User: An exposed tryptophan sits beside a phenylalanine on a largely helical face of my target, a DUF4913 domain-containing protein from Actinomycetes. How does my nanobody meet it?

Target: MGALMSGTEEAAEQPEFYFADVFVFVSDYLAQVIRRRVNGSSATWCPRWWEHPEAGARLSALWLAWEHLRQDPALGMSTWWLHHADPHLRVLMDADSGPFAACSPKDGHTAYPFDPLPVDPRPE

Starting nanobody: QVQLVESGGALVQPGGSLRLSCAASGFTDSIQLTRWYRQAPGKEREWVAGIFRSRGRTSYEDSVEGRFTISRDDARNTVYLQMNSLKPEDTAVYYCAANKFTRTGGFYEYWGQGTQVTVSS

Predicted starting complex, target first:
Amino acid sequence: MGALMSGTEEAAEQPEFYFADVFVFVSDYLAQVIRRRVNGSSATWCPRWWEHPEAGARLSALWLAWEHLRQDPALGMSTWWLHHADPHLRVLMDADSGPFAACSPKDGHTAYPFDPLPVDPRPE
Amino acid sequence: QVQLVESGGALVQPGGSLRLSCAASGFTDSIQLTRWYRQAPGKEREWVAGIFRSRGRTSYEDSVEGRFTISRDDARNTVYLQMNSLKPEDTAVYYCAANKFTRTGGFYEYWGQGTQVTVSS
Repeated sequence: MGALMSGTEEAAEQPEFYFADVFVFVSDYLAQVIRRRVNGSSATWCPRWWEHPEAGARLSALWLAWEHLRQDPALGMSTWWLHHADPHLRVLMDADSGPFAACSPKDGHTAYPFDPLPVDPRPE
Repeated sequence: QVQLVESGGALVQPGGSLRLSCAASGFTDSIQLTRWYRQAPGKEREWVAGIFRSRGRTSYEDSVEGRFTISRDDARNTVYLQMNSLKPEDTAVYYCAANKFTRTGGFYEYWGQGTQVTVSS
């Protein structure tokens, strides 16, 4: 009896996320809430954002911050917008220097214009 | 560490059908998006179809919609591309790619080595 009870604790270690993954978070929440001008001189977006490694990393981090901060009903979402969403979206949506600069909501995902950052190899 | 292996590419007549497989091995538990791409000789690689693990949502490039169907078998860690009504312009090397999300916030992309599809009269 006791060994079986200790074996059931592994389910209690996993966080209960509201969204199953970052893809659902973006499609069902982020993209539905953000209604603003894109394709202007300062902002753009890529409908296939996962094609951009930086976007994948930033939006995953943003989703996990959302899952944590939603637990504070007083300041959680305000903190999330001001300290996490706004800075990440400012970088991602920058039409000049952001990872989506070659993409747009109308034209979709186009080929990447940017190379990976160079890193010198070190022989061993 | 995820390895992807495509299979099922063949020579087929126009109007024929093929089913491609993308078998994933290694640490596959957090694969959340699998995509098919193709590259014809002298052309850039183009996206063909994708499937999200959550809710099983699918999407297709316009020229294949209605002819190609992407599907997933979680028990076999395999994603399929059923290709019907094949045309000579579908001739290409077909690649699968997978995106993995980890609970520590990692976001990773893996590619297979490709399988050749040839549609010839």

Expert: The binder's Leu33 and Phe52 lie against that pair, target Trp50 and Phe23, while its Arg35 and Tyr37 engage target Glu51. All structures and outcomes here are computed predictions about the interface, not measurements. Numbering runs sequentially along each chain, without an antibody scheme.

User: With that as the baseline, what does Ser54→His do in CDR2?

Expert: It is predicted to be neutral. Serine's hydrogen bond to target Asp21 gives way to packing against Ala20 and Val24, apparently an even trade. The baseline stays.

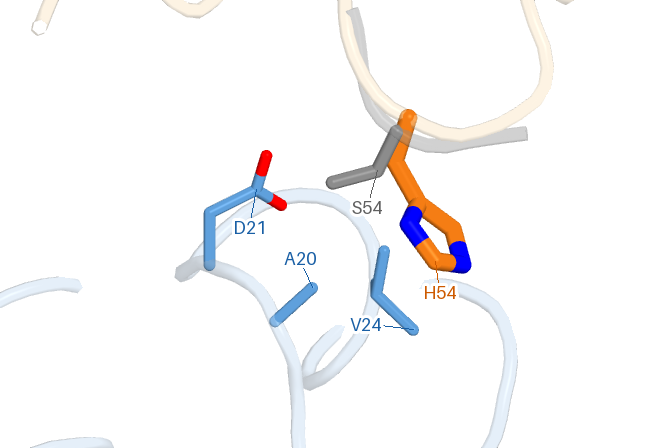
Ser54→His, with the old side chain gray, the new one orange, and target Ala20, Asp21 and Val24 blue. In every panel, a dashed line is a polar contact in that particular model; the text counts only contacts that most of the models share.

User: And Asn99→Ile/Phe101→Met/Phe107→Leu in CDR3?

Expert: Predicted affinity holds about level, so the baseline stands. Ile99 settles against target Trp50, Met101 exchanges target Ser60 and Leu64 for Val22, and Leu107 keeps target Gly56 but loses Phe23. Gains and losses may cancel.

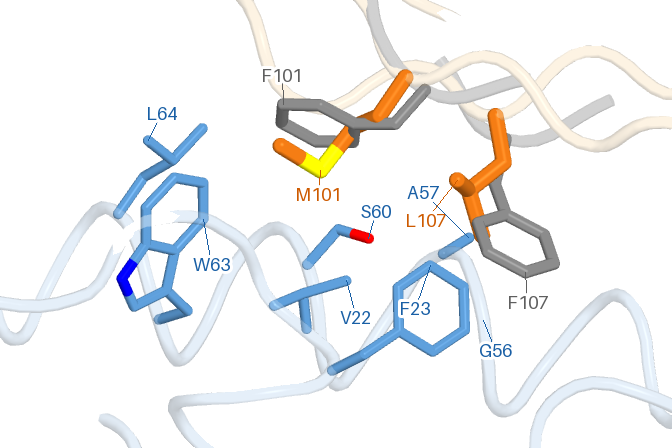
Phe101→Met/Phe107→Leu near target Val22, Phe23, Gly56 and Trp63.

User: What about Ser54→His/Phe101→Val?

Expert: This is a far better predicted binder and becomes the baseline. Phe101 lies on target Ser60, Trp63 and Leu64, whereas valine meets Val22 and Phe23. Binder Phe107 gains target Trp49 and Trp50, although binder Arg55 loses its salt bridge to Asp28. Since His54 alone is neutral, valine probably makes the difference, perhaps by letting CDR3 sit closer.

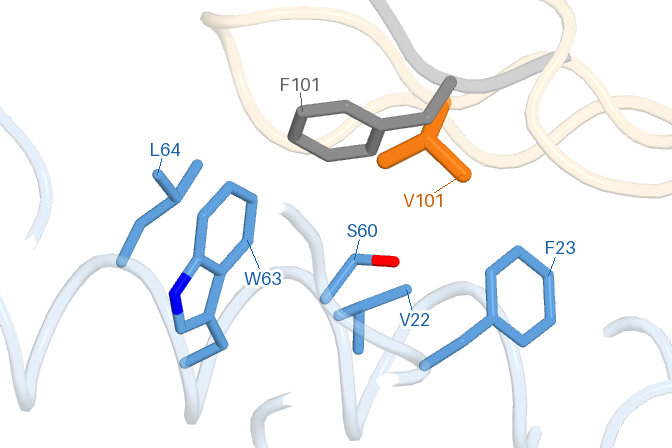
Phe101→Val among target Val22, Phe23, Ser60, Trp63 and Leu64.

User: How does Gln32→Ile/Arg103→Thr/Glu109→Ile fare?

Expert: It comes out far behind in the prediction. Ile32 keeps glutamine's partners, but Thr103 gives up target Gln14, and Ile109 loses a faint contact with Trp50. Binder Val101 also leaves target Val22 and Phe23. No single change can be blamed.

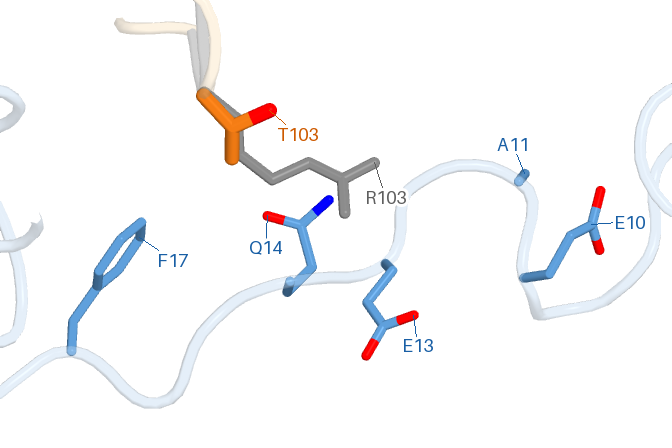
Arg103→Thr near target Glu13, Gln14 and Phe17.

User: What happens with Thr102→Leu?

Expert: Predicted affinity rises, and Leu102 joins the baseline. Threonine only brushes target Leu64, and leucine only brushes Trp63 and Leu64, so the benefit may be indirect. Binder Arg103 gains a hydrogen bond to the target's Ala20 backbone, and binder Arg55 regains its bridge to Asp28.

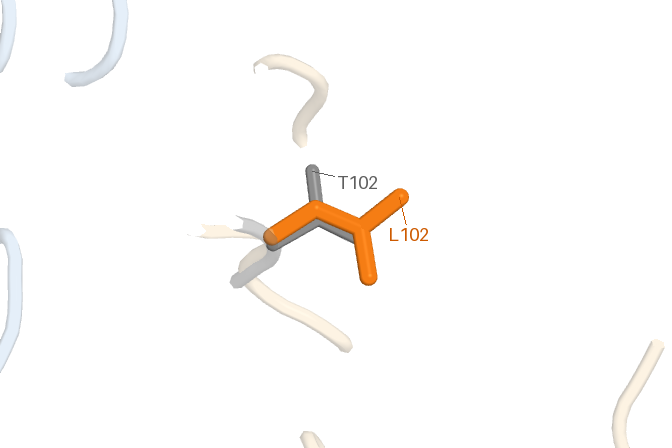
Thr102→Leu, with no target residue near enough to draw.

User: And Arg103→Phe/Phe107→Ile?

Expert: The pair is predicted to impair binding severely, and the nanobody cannot be placed reliably. In the baseline, Phe107 nestles among target Val22, Phe23, Trp49, Trp50, Gly56 and Ser60. Losing that ring, Arg103's hydrogen bond, or both could be responsible.

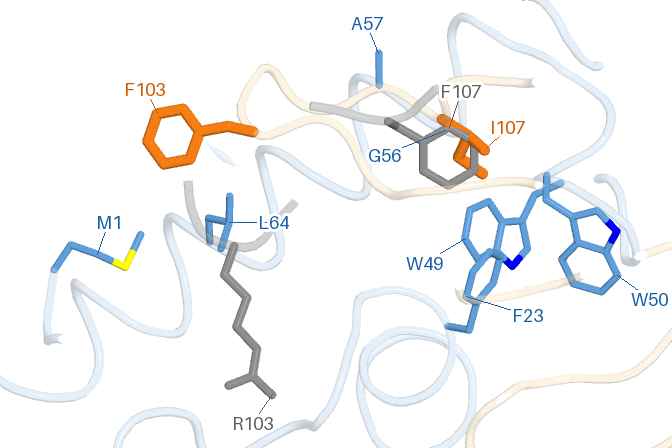
Arg103→Phe/Phe107→Ile overlaid on the baseline pose, near target Phe23, Trp49, Trp50 and Leu64.

User: What does Gly106→Ala do?

Expert: Predicted affinity falls sharply. Glycine grazes target Ser60, while alanine makes no lasting contact, and binder Val101, Arg103 and Phe107 each lose an interaction. Glycine may permit a loop shape that an added methyl group disturbs.

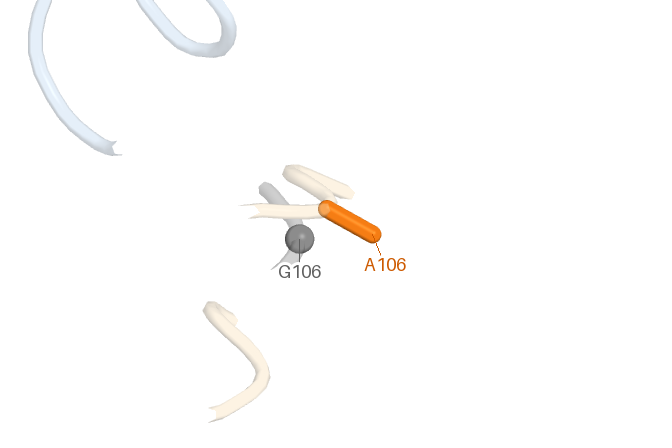
Gly106→Ala, with no target residue within drawing range.

User: How about Phe107→Trp?

Expert: It is a poorer predicted binder. The larger ring reaches target Pro53 and Ala57 but surrenders Val22 and Ser60, and binder Val101 slips off Phe23. The pocket seems better sized for phenylalanine.

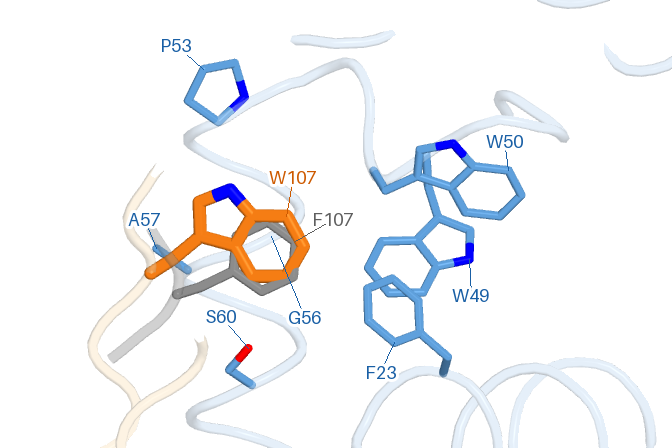
Phe107→Trp among target Phe23, Trp49, Trp50, Pro53 and Ala57.

User: What comes of the trial with Leu33→Ile/Asn99→Phe/Phe107→Tyr?

Expert: It is predicted to be strongly deleterious, with no dependable pose. All three positions border target Phe23 and Trp50 in the baseline, so altered branching and extra bulk may crowd that patch.

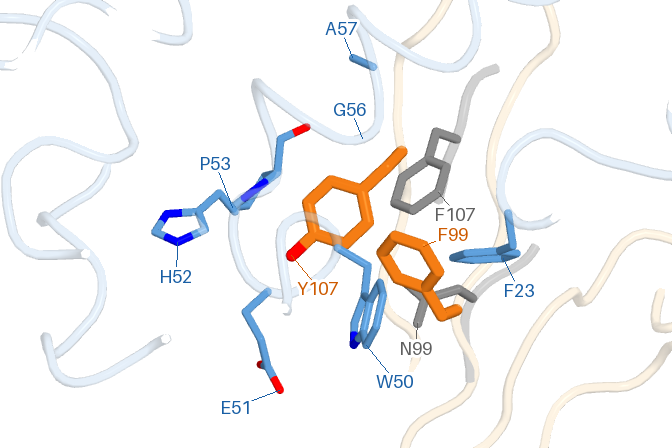
Asn99→Phe/Phe107→Tyr overlaid on the baseline pose, near target Phe23, Trp50 and Gly56.

User: And Phe52→Pro?

Expert: This falls far behind in the prediction. Proline does not replace the ring's contacts with target Phe23 and Trp50, the pose shifts, and binder His54 leaves Val24. Lost aromatic surface and a constrained backbone could both contribute.

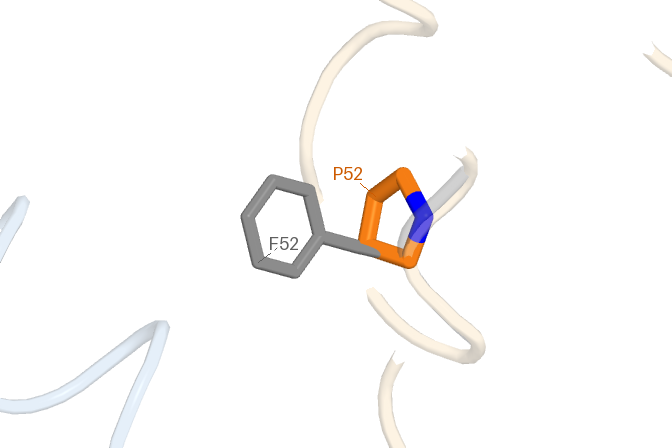
Phe52→Pro, with the old binder overlaid on the new pose and no target residue near enough to draw.

User: What about Leu102→Tyr?

Expert: It is predicted to impair binding. Tyrosine skims target Leu64 and loses leucine's light touch on Trp63, a difference too small to explain the result.

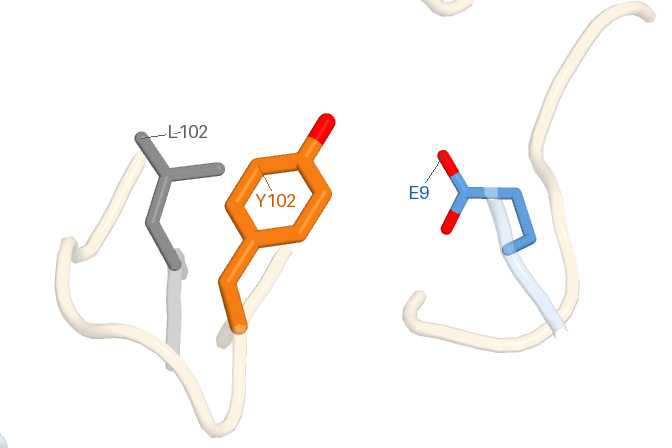
Leu102→Tyr near target Glu9.

User: How does Gln32→Lys/Arg35→Leu/Phe52→Thr compare?

Expert: Predicted affinity falls steeply, and no trustworthy pose emerges. The changes remove both the charge that pairs with target Glu51 and a ring covering Phe23 and Trp50, though this trial cannot separate their effects from lysine's.

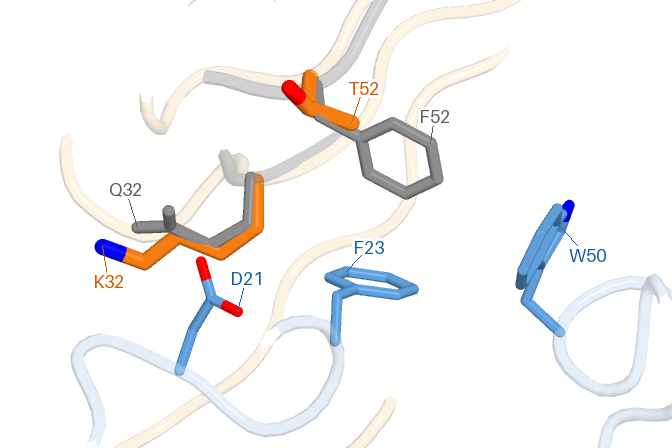
Gln32→Lys/Phe52→Thr overlaid on the baseline pose, near target Asp21, Phe23 and Trp50.

User: And Leu102→Ile/Glu109→Met?

Expert: That gives a much poorer predicted binder. Before and after, position 102 only grazes target Leu64 and position 109 only grazes Trp50, so the contacts leave this unexplained.

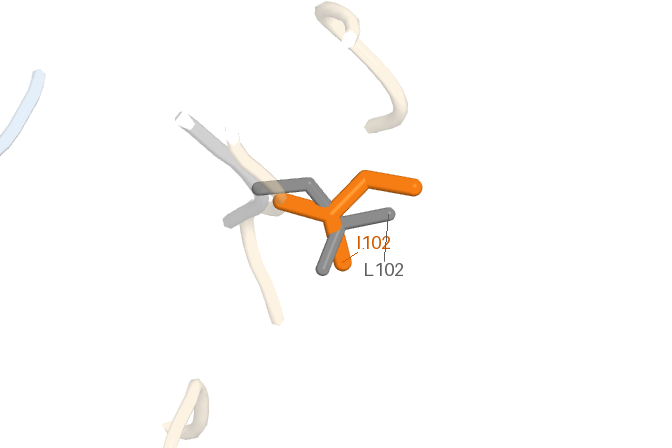
Leu102→Ile, with no target residue close enough to show.

User: What does Val101→Trp/Phe107→Tyr do?

Expert: It is predicted to impair binding greatly, leaving the pose uncertain. Valine and phenylalanine share target Val22 and Phe23 in the baseline, and enlarging both plausibly overfills that space.

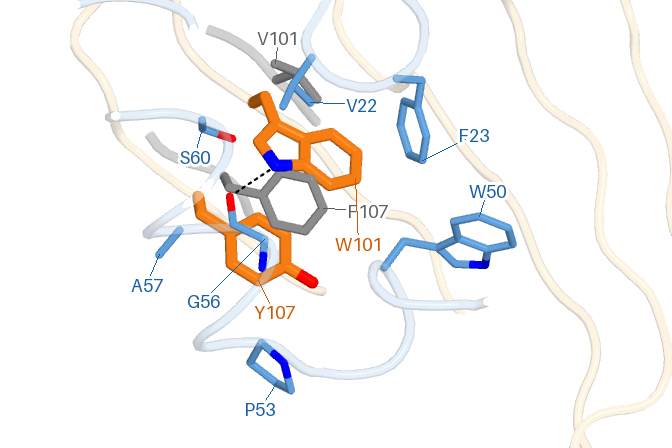
Val101→Trp/Phe107→Tyr near target Val22, Phe23, Trp50 and Ser60.

User: How about Phe52→Tyr/His54→Ile?

Expert: The pair comes out far behind in the prediction. Tyr52 hydrogen-bonds to target Asp21 and lies on Phe23 and Val24, but abandons Trp50. Ile54 scarcely reaches target Ala20 and Val24, and binder Arg103 loses its bond to Ala20. The new hydrogen bond apparently cannot repay these losses.

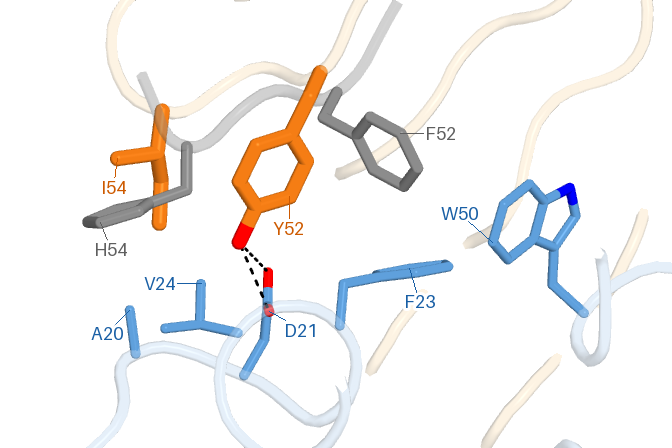
Phe52→Tyr/His54→Ile beside target Ala20, Asp21, Phe23, Val24 and Trp50.

User: And Arg35→Leu alone?

Expert: It is predicted to be highly deleterious. Short, uncharged leucine loses the salt bridge to target Glu51 and hardly reaches Trp50. Binder Arg55, Val101 and Arg103 also lose contacts, suggesting that Arg35 steadies the wider interface.

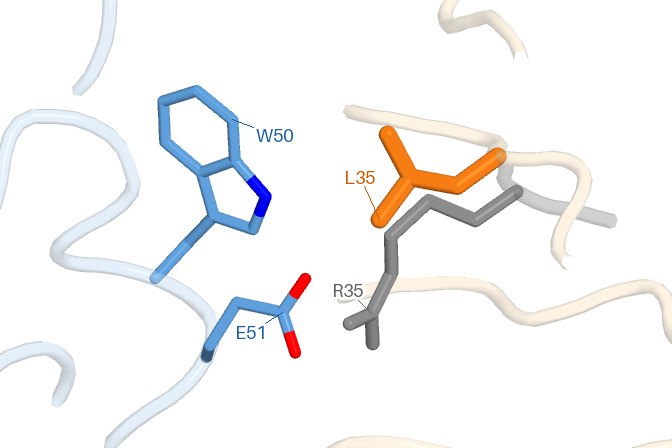
Arg35→Leu beside target Trp50 and Glu51.

User: What about Gln32→Gly/His54→Trp/Arg55→Tyr?

Expert: This is predicted to improve binding and becomes the baseline. Trp54 keeps target Ala20 and Val24 and hydrogen-bonds to Asp21, combining what histidine and serine offer separately. Tyr55 rests on target Val24, binder Arg57 takes over the bridge to Asp28, and Gly32 largely releases target Asp21 and Phe23. The credit belongs to the three changes as a set.

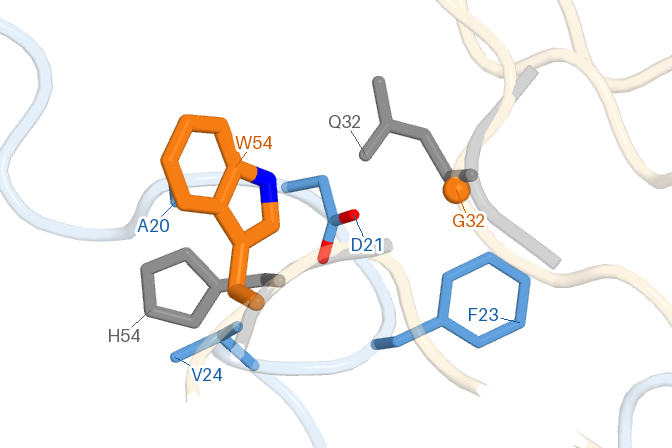
Gln32→Gly/His54→Trp beside target Ala20, Asp21, Phe23 and Val24.

User: Which design leads overall?

Expert: That one, a far better predicted binder than the start, with a confidently modelled interface. It carries Gln32→Gly/Ser54→Trp/Arg55→Tyr/Phe101→Val/Thr102→Leu.

Final nanobody: QVQLVESGGALVQPGGSLRLSCAASGFTDSIGLTRWYRQAPGKEREWVAGIFRWYGRTSYEDSVEGRFTISRDDARNTVYLQMNSLKPEDTAVYYCAANKVLRTGGFYEYWGQGTQVTVSS

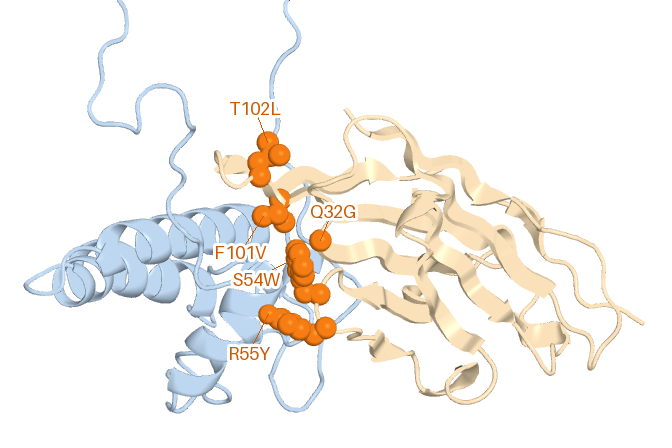
The final complex, target pale blue and binder pale orange, with side chains that differ from the start as orange spheres.

User: What does this target want from a binder?

Expert: The predictions favor closely fitted hydrophobic cover over target Phe23 and Trp50, supplied by binder Leu33, Phe52 and Phe107, with a small Val101 alongside. Around that core they favor polar partners: Arg35 and Tyr37 for target Glu51, an arginine for Asp28, and Arg103 for the Ala20 backbone. Aromatic residues at binder positions 54 and 55 suit the edge around target Val24, at least together with Gly32, and leucine is the best residue tried at 102.

They disfavor replacing binder Arg35 with leucine, Phe52 with proline or Gly106 with alanine, and enlarging the ring at 107. Replacing Glu109 also warrants caution, although no trial isolates it.